The target was region 4 of Sigma-70 from Bacillota.

Target sequence: MSRTFYSEYVNHCLRFYARHDRPKFHSEADKHNWAACDSALKSFSDNDRAMLLYIYREGDTVPDNIYQLAKSKGISQDSIWKLVNELERKVAKRRGLL

Starting binder sequence: MSVEEEKEKLEKEFEEKLKKALEVIPEKQREAFEKEVRKRFEEALEDLKSGEYPVEIILMKMIGIVKYLQWLIDKYKKGEKPDYEVSPEDMN

None of these binders was made or assayed; all structures and binding effects were computed predictions.

The first step changed D to Y at position 90, a binder loop residue that only grazed target S2 and T4. When this replacement was introduced, predicted binding held steady. The tyrosine rested against target T4 and hydrogen-bonded to the backbone of F5, but these contacts brought no evident benefit. The starting design remained the parent sequence, meaning the best design so far and the basis for the next variant.

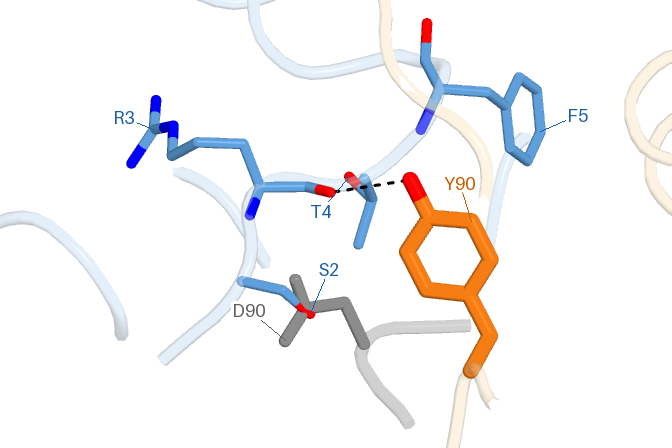
D to Y at position 90, with the old side chain in gray, the new one in orange, and target S2, R3, T4 and F5 in blue. In every panel, a dashed line is a polar contact in that particular model; the text follows the consensus of the predictions, so the two can differ.

Step 2 changed V to I at position 86, where the loop valine lay against target R3. In the prediction, this mutant looked equivalent to the parent sequence. The isoleucine contacted target F5 instead, perhaps trading one modest contact for another, and was not retained.

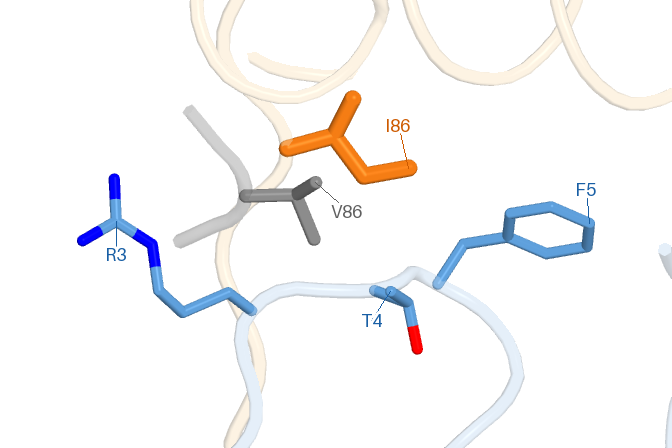
V to I at position 86, beside target R3, T4 and F5.

Step 3 combined V to M at position 37, in helix 2, with Y to E at position 68, in helix 3. The valine had touched target F5, while the tyrosine had nestled among target F5, Y9 and L97 and hydrogen-bonded to the F5 backbone. Relative to the parent sequence, predicted affinity was greatly lowered. No reliable bound arrangement emerged, and the pair was dropped. Placing a carboxylate among nonpolar groups was a plausible cause, although the methionine could also have contributed.

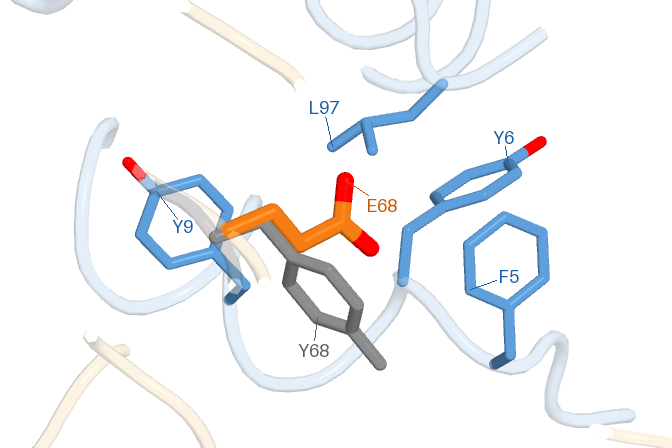
Y to E at position 68, overlaid on the parent pose with target F5, Y6, Y9 and L97.

Step 4 paired Y to R at position 68 with P to E at position 82. The tyrosine had occupied the site formed by target F5, Y9 and L97, and the loop proline had only brushed target E8. The variant was expected to bind far less avidly than the parent sequence. It could not be placed on the target with confidence and was set aside. Together with the previous step, this suggested that position 68 suited neither charge, though neither replacement there was examined alone.

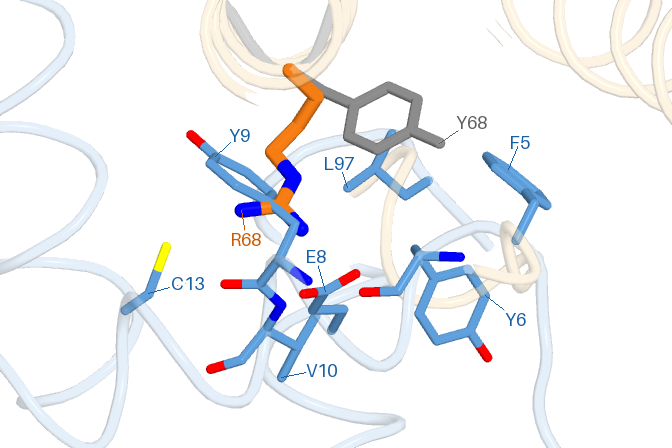
Y to R at position 68, overlaid on the parent pose among target residues including F5, E8, Y9 and L97.

Step 5 changed M to S at position 60, in helix 3. The methionine had leaned on target H32, with its backbone hydrogen-bonded to target R95. The predicted consequence was greatly strengthened binding. Serine kept the backbone bond and added side-chain hydrogen bonds to target H32 and R95. Nearby, binder I63 gained contact with target H32, and binder I65 formed a backbone-to-backbone hydrogen bond with target R95. The small hydroxyl side chain probably suited these polar partners and let the helix settle closer. This variant became the parent sequence.

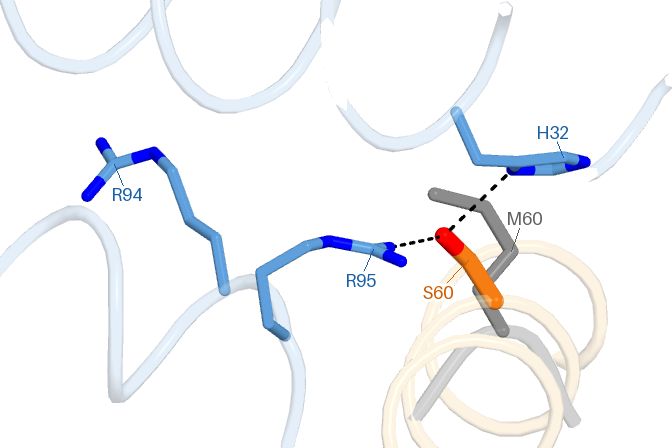
M to S at position 60, with target H32, R94 and R95.

Step 6 changed E to K at position 36, where the helix 2 glutamate lay against target F5. When this charge reversal was introduced, modelled binding stayed about level. Lysine also contacted target F5, suggesting that the ring was meeting the aliphatic stem common to both side chains, whatever their charge. The parent sequence was kept.

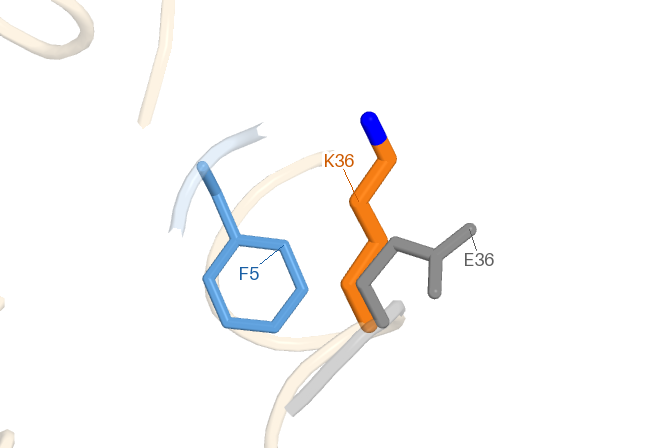
E to K at position 36, next to target F5.

Step 7 changed K to H at position 75, a helix 3 residue that formed a salt bridge with target E8. Computationally, the mutant looked like neither a gain nor a loss. Histidine made no consistent target contact, and the binder shifted: its Y76 gained a hydrogen bond to target E8, while its I65 lost the backbone bond to target R95. The new bond may have offset the losses. The replacement was not carried forward.

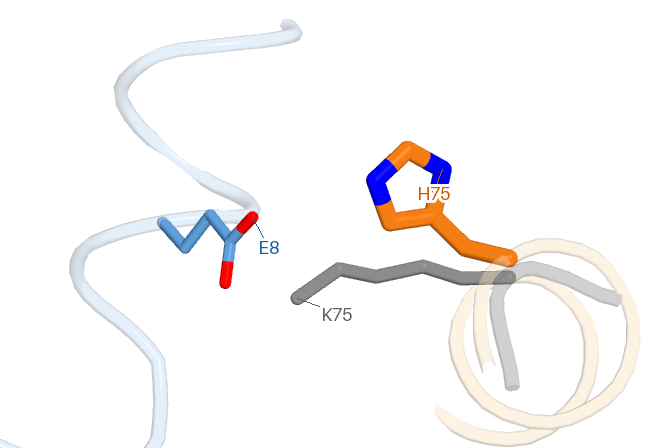
K to H at position 75, shown with target E8.

Step 8 changed I to Y at position 63, where the helix 3 isoleucine sat against target A29 and H32. Compared with the parent sequence, computed affinity was lowered. Tyrosine kept both neighbors and reached target E28, but binder E6 now lay near that like-charged residue. Binder S60 lost its hydrogen bond to target H32 and gained one to the R94 backbone, and the backbone bond between binder I65 and target R95 disappeared. The bulky ring seemed to disturb the seating of the helix, and isoleucine was retained.

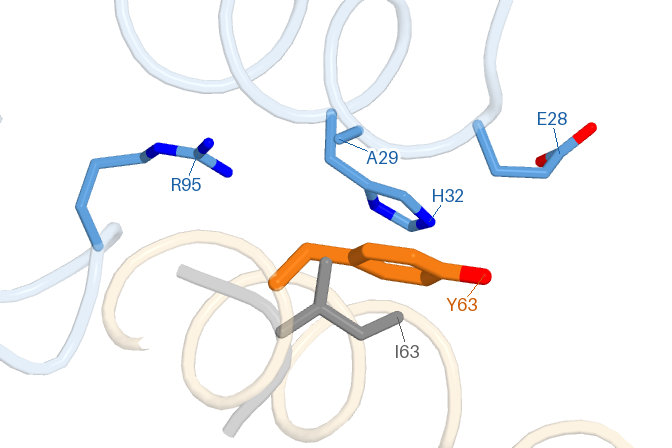
I to Y at position 63, with target E28, A29, H32 and R95.

Step 9 changed I to S at position 65, in helix 3. The isoleucine had covered target G96 and shared a backbone hydrogen bond with target R95. The variant was predicted to bind far less avidly than the parent sequence. No dependable model of the complex was obtained, and the variant was discarded. Because glycine leaves the target backbone exposed, a large nonpolar partner may have been needed to fill the space; the isoleucine may also have supported the binder's own fold.

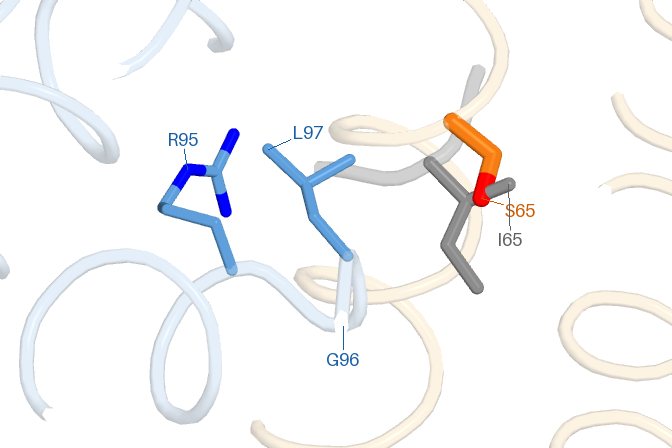
I to S at position 65, near target R95, G96 and L97.

Step 10 combined K to E at position 61 with I to T at position 65. Both original helix 3 residues had rested on target G96. The computed consequence was severely weakened binding. With no trustworthy pose, the cause remained uncertain. Threonine may have been too small and polar, as serine appeared to be, and glutamate may have been unfavorable near the target's backbone carbonyls. Neither replacement was kept.

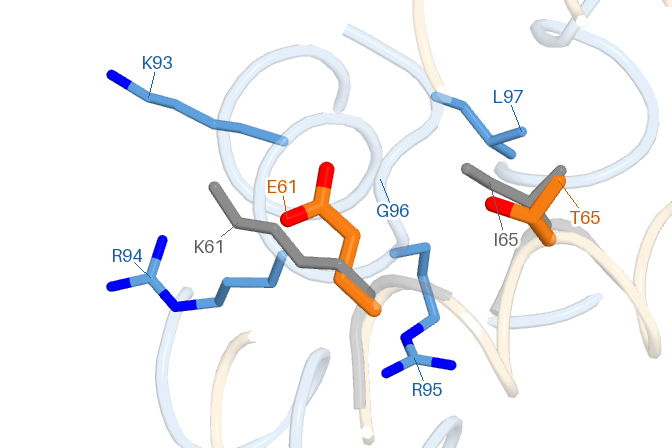
K to E at position 61 and I to T at position 65, overlaid on the parent pose with target K93 through L97.

Step 11 changed E to L at position 36, the glutamate that flanked target F5. When leucine was introduced into the parent sequence, predicted binding improved. It contacted the same ring, although binder Y68 lost its hydrogen bond to the target F5 backbone in this model. Since glutamate and lysine had performed alike, the gain probably came from offering phenylalanine a fully nonpolar neighbor. The leucine was carried forward.

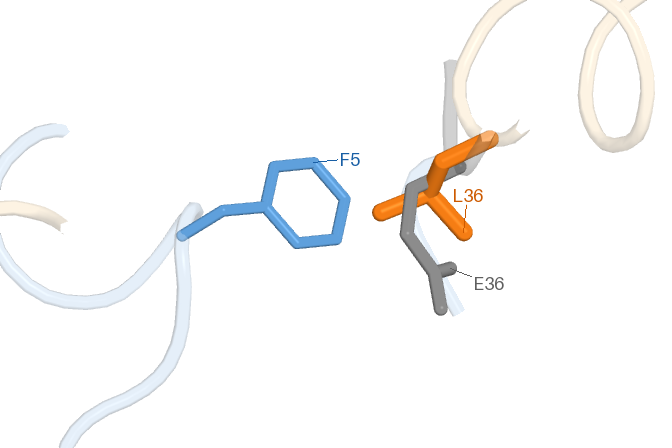
E to L at position 36, next to target F5.

Step 12 changed K to D at position 67, in helix 3. The lysine had touched target A29 and formed a salt bridge with target D30. In the prediction, this mutant looked like an improvement. Aspartate gave up the salt bridge, but it hydrogen-bonded to target Y9 and N33 and fitted against Y9 and A29. A short hydrogen-bond acceptor apparently suited this site better than a flexible lysine, whose ion pair may have been worth little. The variant became the parent sequence.

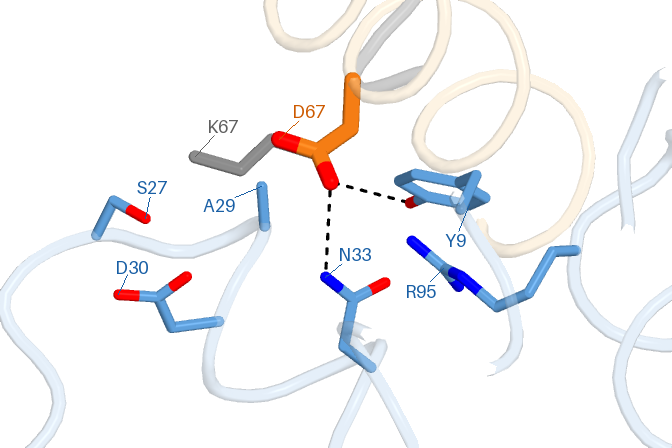
K to D at position 67, among target residues including Y9, A29, D30 and N33.

Step 13 changed V to L at position 37, a helix 2 residue that by then had no persistent target contact. Relative to the parent sequence, expected affinity was neither appreciably raised nor lowered. Leucine only skimmed target L97, probably too lightly to matter, and valine was kept.

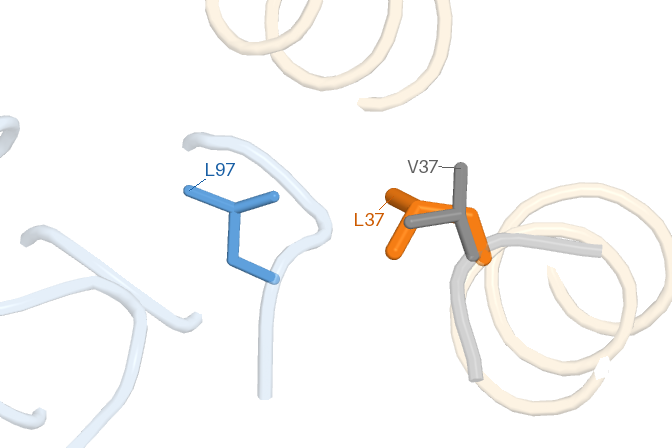
V to L at position 37, shown with target L97.

Step 14 combined A to Q at position 44 with Y to V at position 84. The helix 2 alanine had made no regular target contact, whereas the loop tyrosine had lain across target R3, T4 and F5. The variant was predicted to bind more avidly than the parent sequence. Glutamine only just reached target G96, and valine scarcely met target F5. The salt bridge from binder K75 to target E8 was lost, as was a close approach between the like charges of binder D83 and target E8. Relief of that repulsion may have helped, but the contacts did not clearly explain the gain, and neither replacement could be credited alone. Both were carried forward.

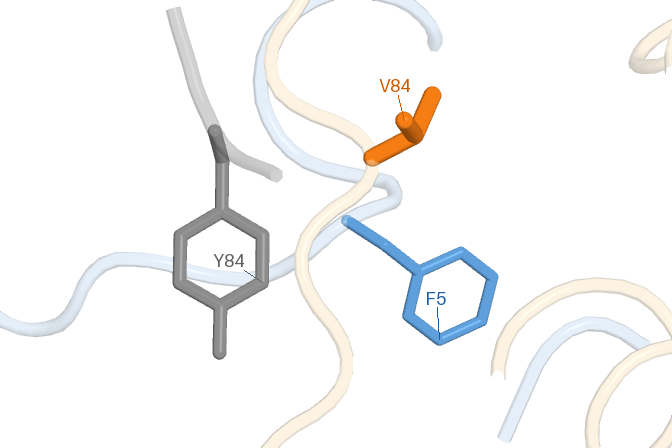
Y to V at position 84, with the earlier binder overlaid on the new pose beside target F5.

Step 15 combined D to L at position 67 with Y to V at position 68. The aspartate had hydrogen-bonded to target Y9 and N33 and touched A29; the tyrosine had contacted target F5, Y9 and L97 and was again bonded to the F5 backbone. The predicted consequence was greatly weakened binding. Leucine touched only target A29, valine kept the tyrosine's neighbors, and the hydrogen bonds at both positions vanished. Binder F33 and V37 gained contact with target F5, and binder K61 with target R95. However, binder S60 and I63 lost their packing against target H32 and A29, respectively, and binder I65 lost its backbone bond to target R95. Nonpolar contact alone apparently could not replace the polar network, and the pair was dropped.

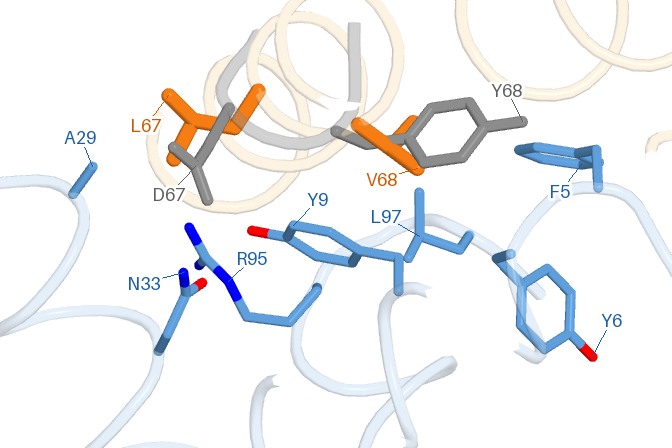
D to L at position 67 and Y to V at position 68, among target residues including F5, Y9, A29, N33 and L97.

Step 16 paired I to N at position 63 with I to E at position 65. The former isoleucine had contacted target A29 and H32; the latter had covered target G96 and bonded to the R95 backbone. When both replacements were introduced, modelled binding declined. Asparagine kept target H32 and hydrogen-bonded to R95 but left A29, while glutamate stayed on target G96 without the backbone bond. Binder K61 gained contact with target R95, and binder R40 lost its hydrogen bond to target L97. Reduced nonpolar packing was a likely cause, though the two effects could not be separated. The parent sequence was retained.

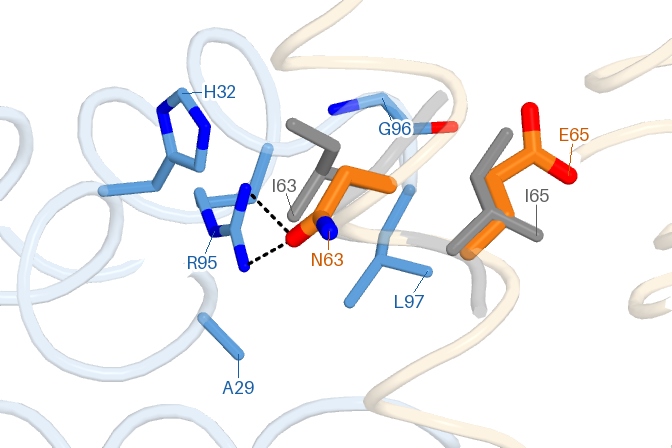
I to N at position 63 and I to E at position 65, with target A29, H32 and R95 through L97.

Step 17 changed E to D at position 85, a loop residue in marginal contact with target R3 and F5. In the model, the mutant looked much like the parent sequence. The shorter acid grazed only target F5, consistent with a peripheral role, and was not adopted.

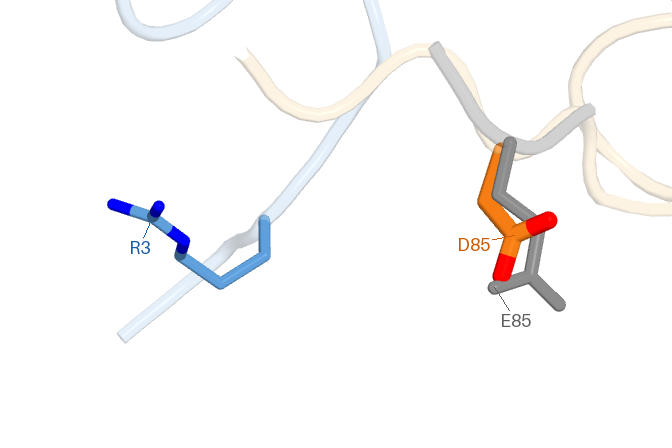
E to D at position 85, shown with target R3.

Step 18 changed R to K at position 40, in helix 2. The arginine had lain along target L97 and L98 and hydrogen-bonded to the L97 backbone. The variant was expected to bind about as well as the parent sequence. Lysine kept only the packing against target L97, suggesting that the other interactions contributed little. Arginine was retained.

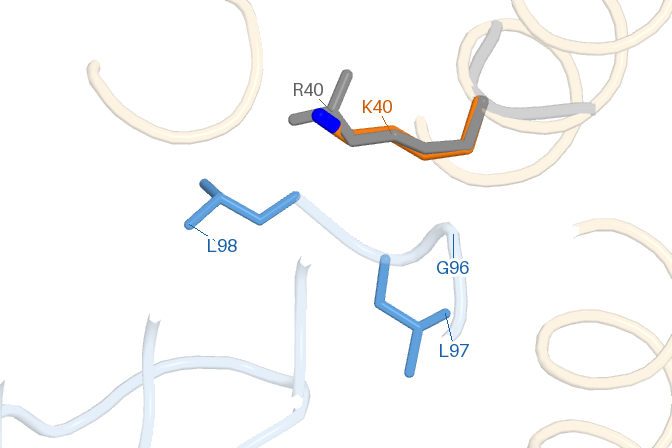
R to K at position 40, with target G96, L97 and L98.

The best design overall came from step 14 and was predicted to bind far better than the starting binder. It carried M to S at position 60, E to L at position 36, K to D at position 67, A to Q at position 44 and Y to V at position 84.

Final binder sequence: MSVEEEKEKLEKEFEEKLKKALEVIPEKQREAFEKLVRKRFEEQLEDLKSGEYPVEIILSKMIGIVDYLQWLIDKYKKGEKPDVEVSPEDMN

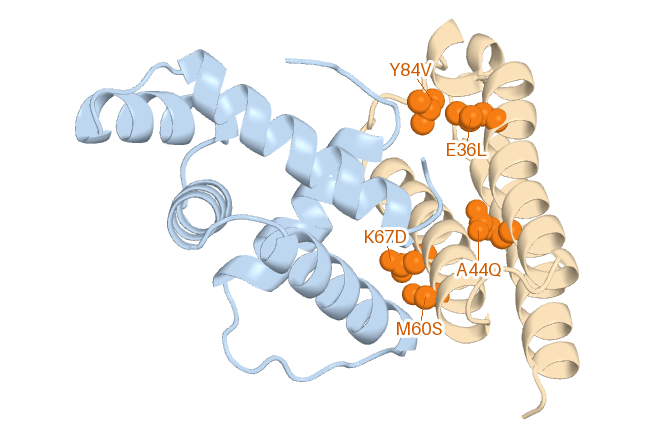
The whole final complex, with the target in pale blue, the binder in pale orange, and side chains that differed from the start as orange spheres.

Overall, the predictions favored an interface carried by binder helix 3. Its preferred polar residues were short: serine at position 60 for target H32 and R95, and aspartate at position 67 for target Y9 and N33. Isoleucine was favored at position 63, against target A29 and H32, and at position 65, over target G96. Tyrosine at position 68 offered both a ring for target F5, Y9 and L97 and a hydroxyl for the F5 backbone. Binder W71 lay against target E8, Y9 and H12 but was never varied. On helix 2, the predictions favored nonpolar leucine at position 36, beside target F5, and accepted arginine or lysine at position 40. Binder Q44 and V84 were assessed only as a pair, and the single replacements at positions 37, 75, 85, 86 and 90 made little difference. The predictions argued against a bulky aromatic at position 63 and small or polar residues at position 65. On the evidence of paired replacements, they also disfavored a charge at position 68 and the joint loss of hydrogen bonding at positions 67 and 68.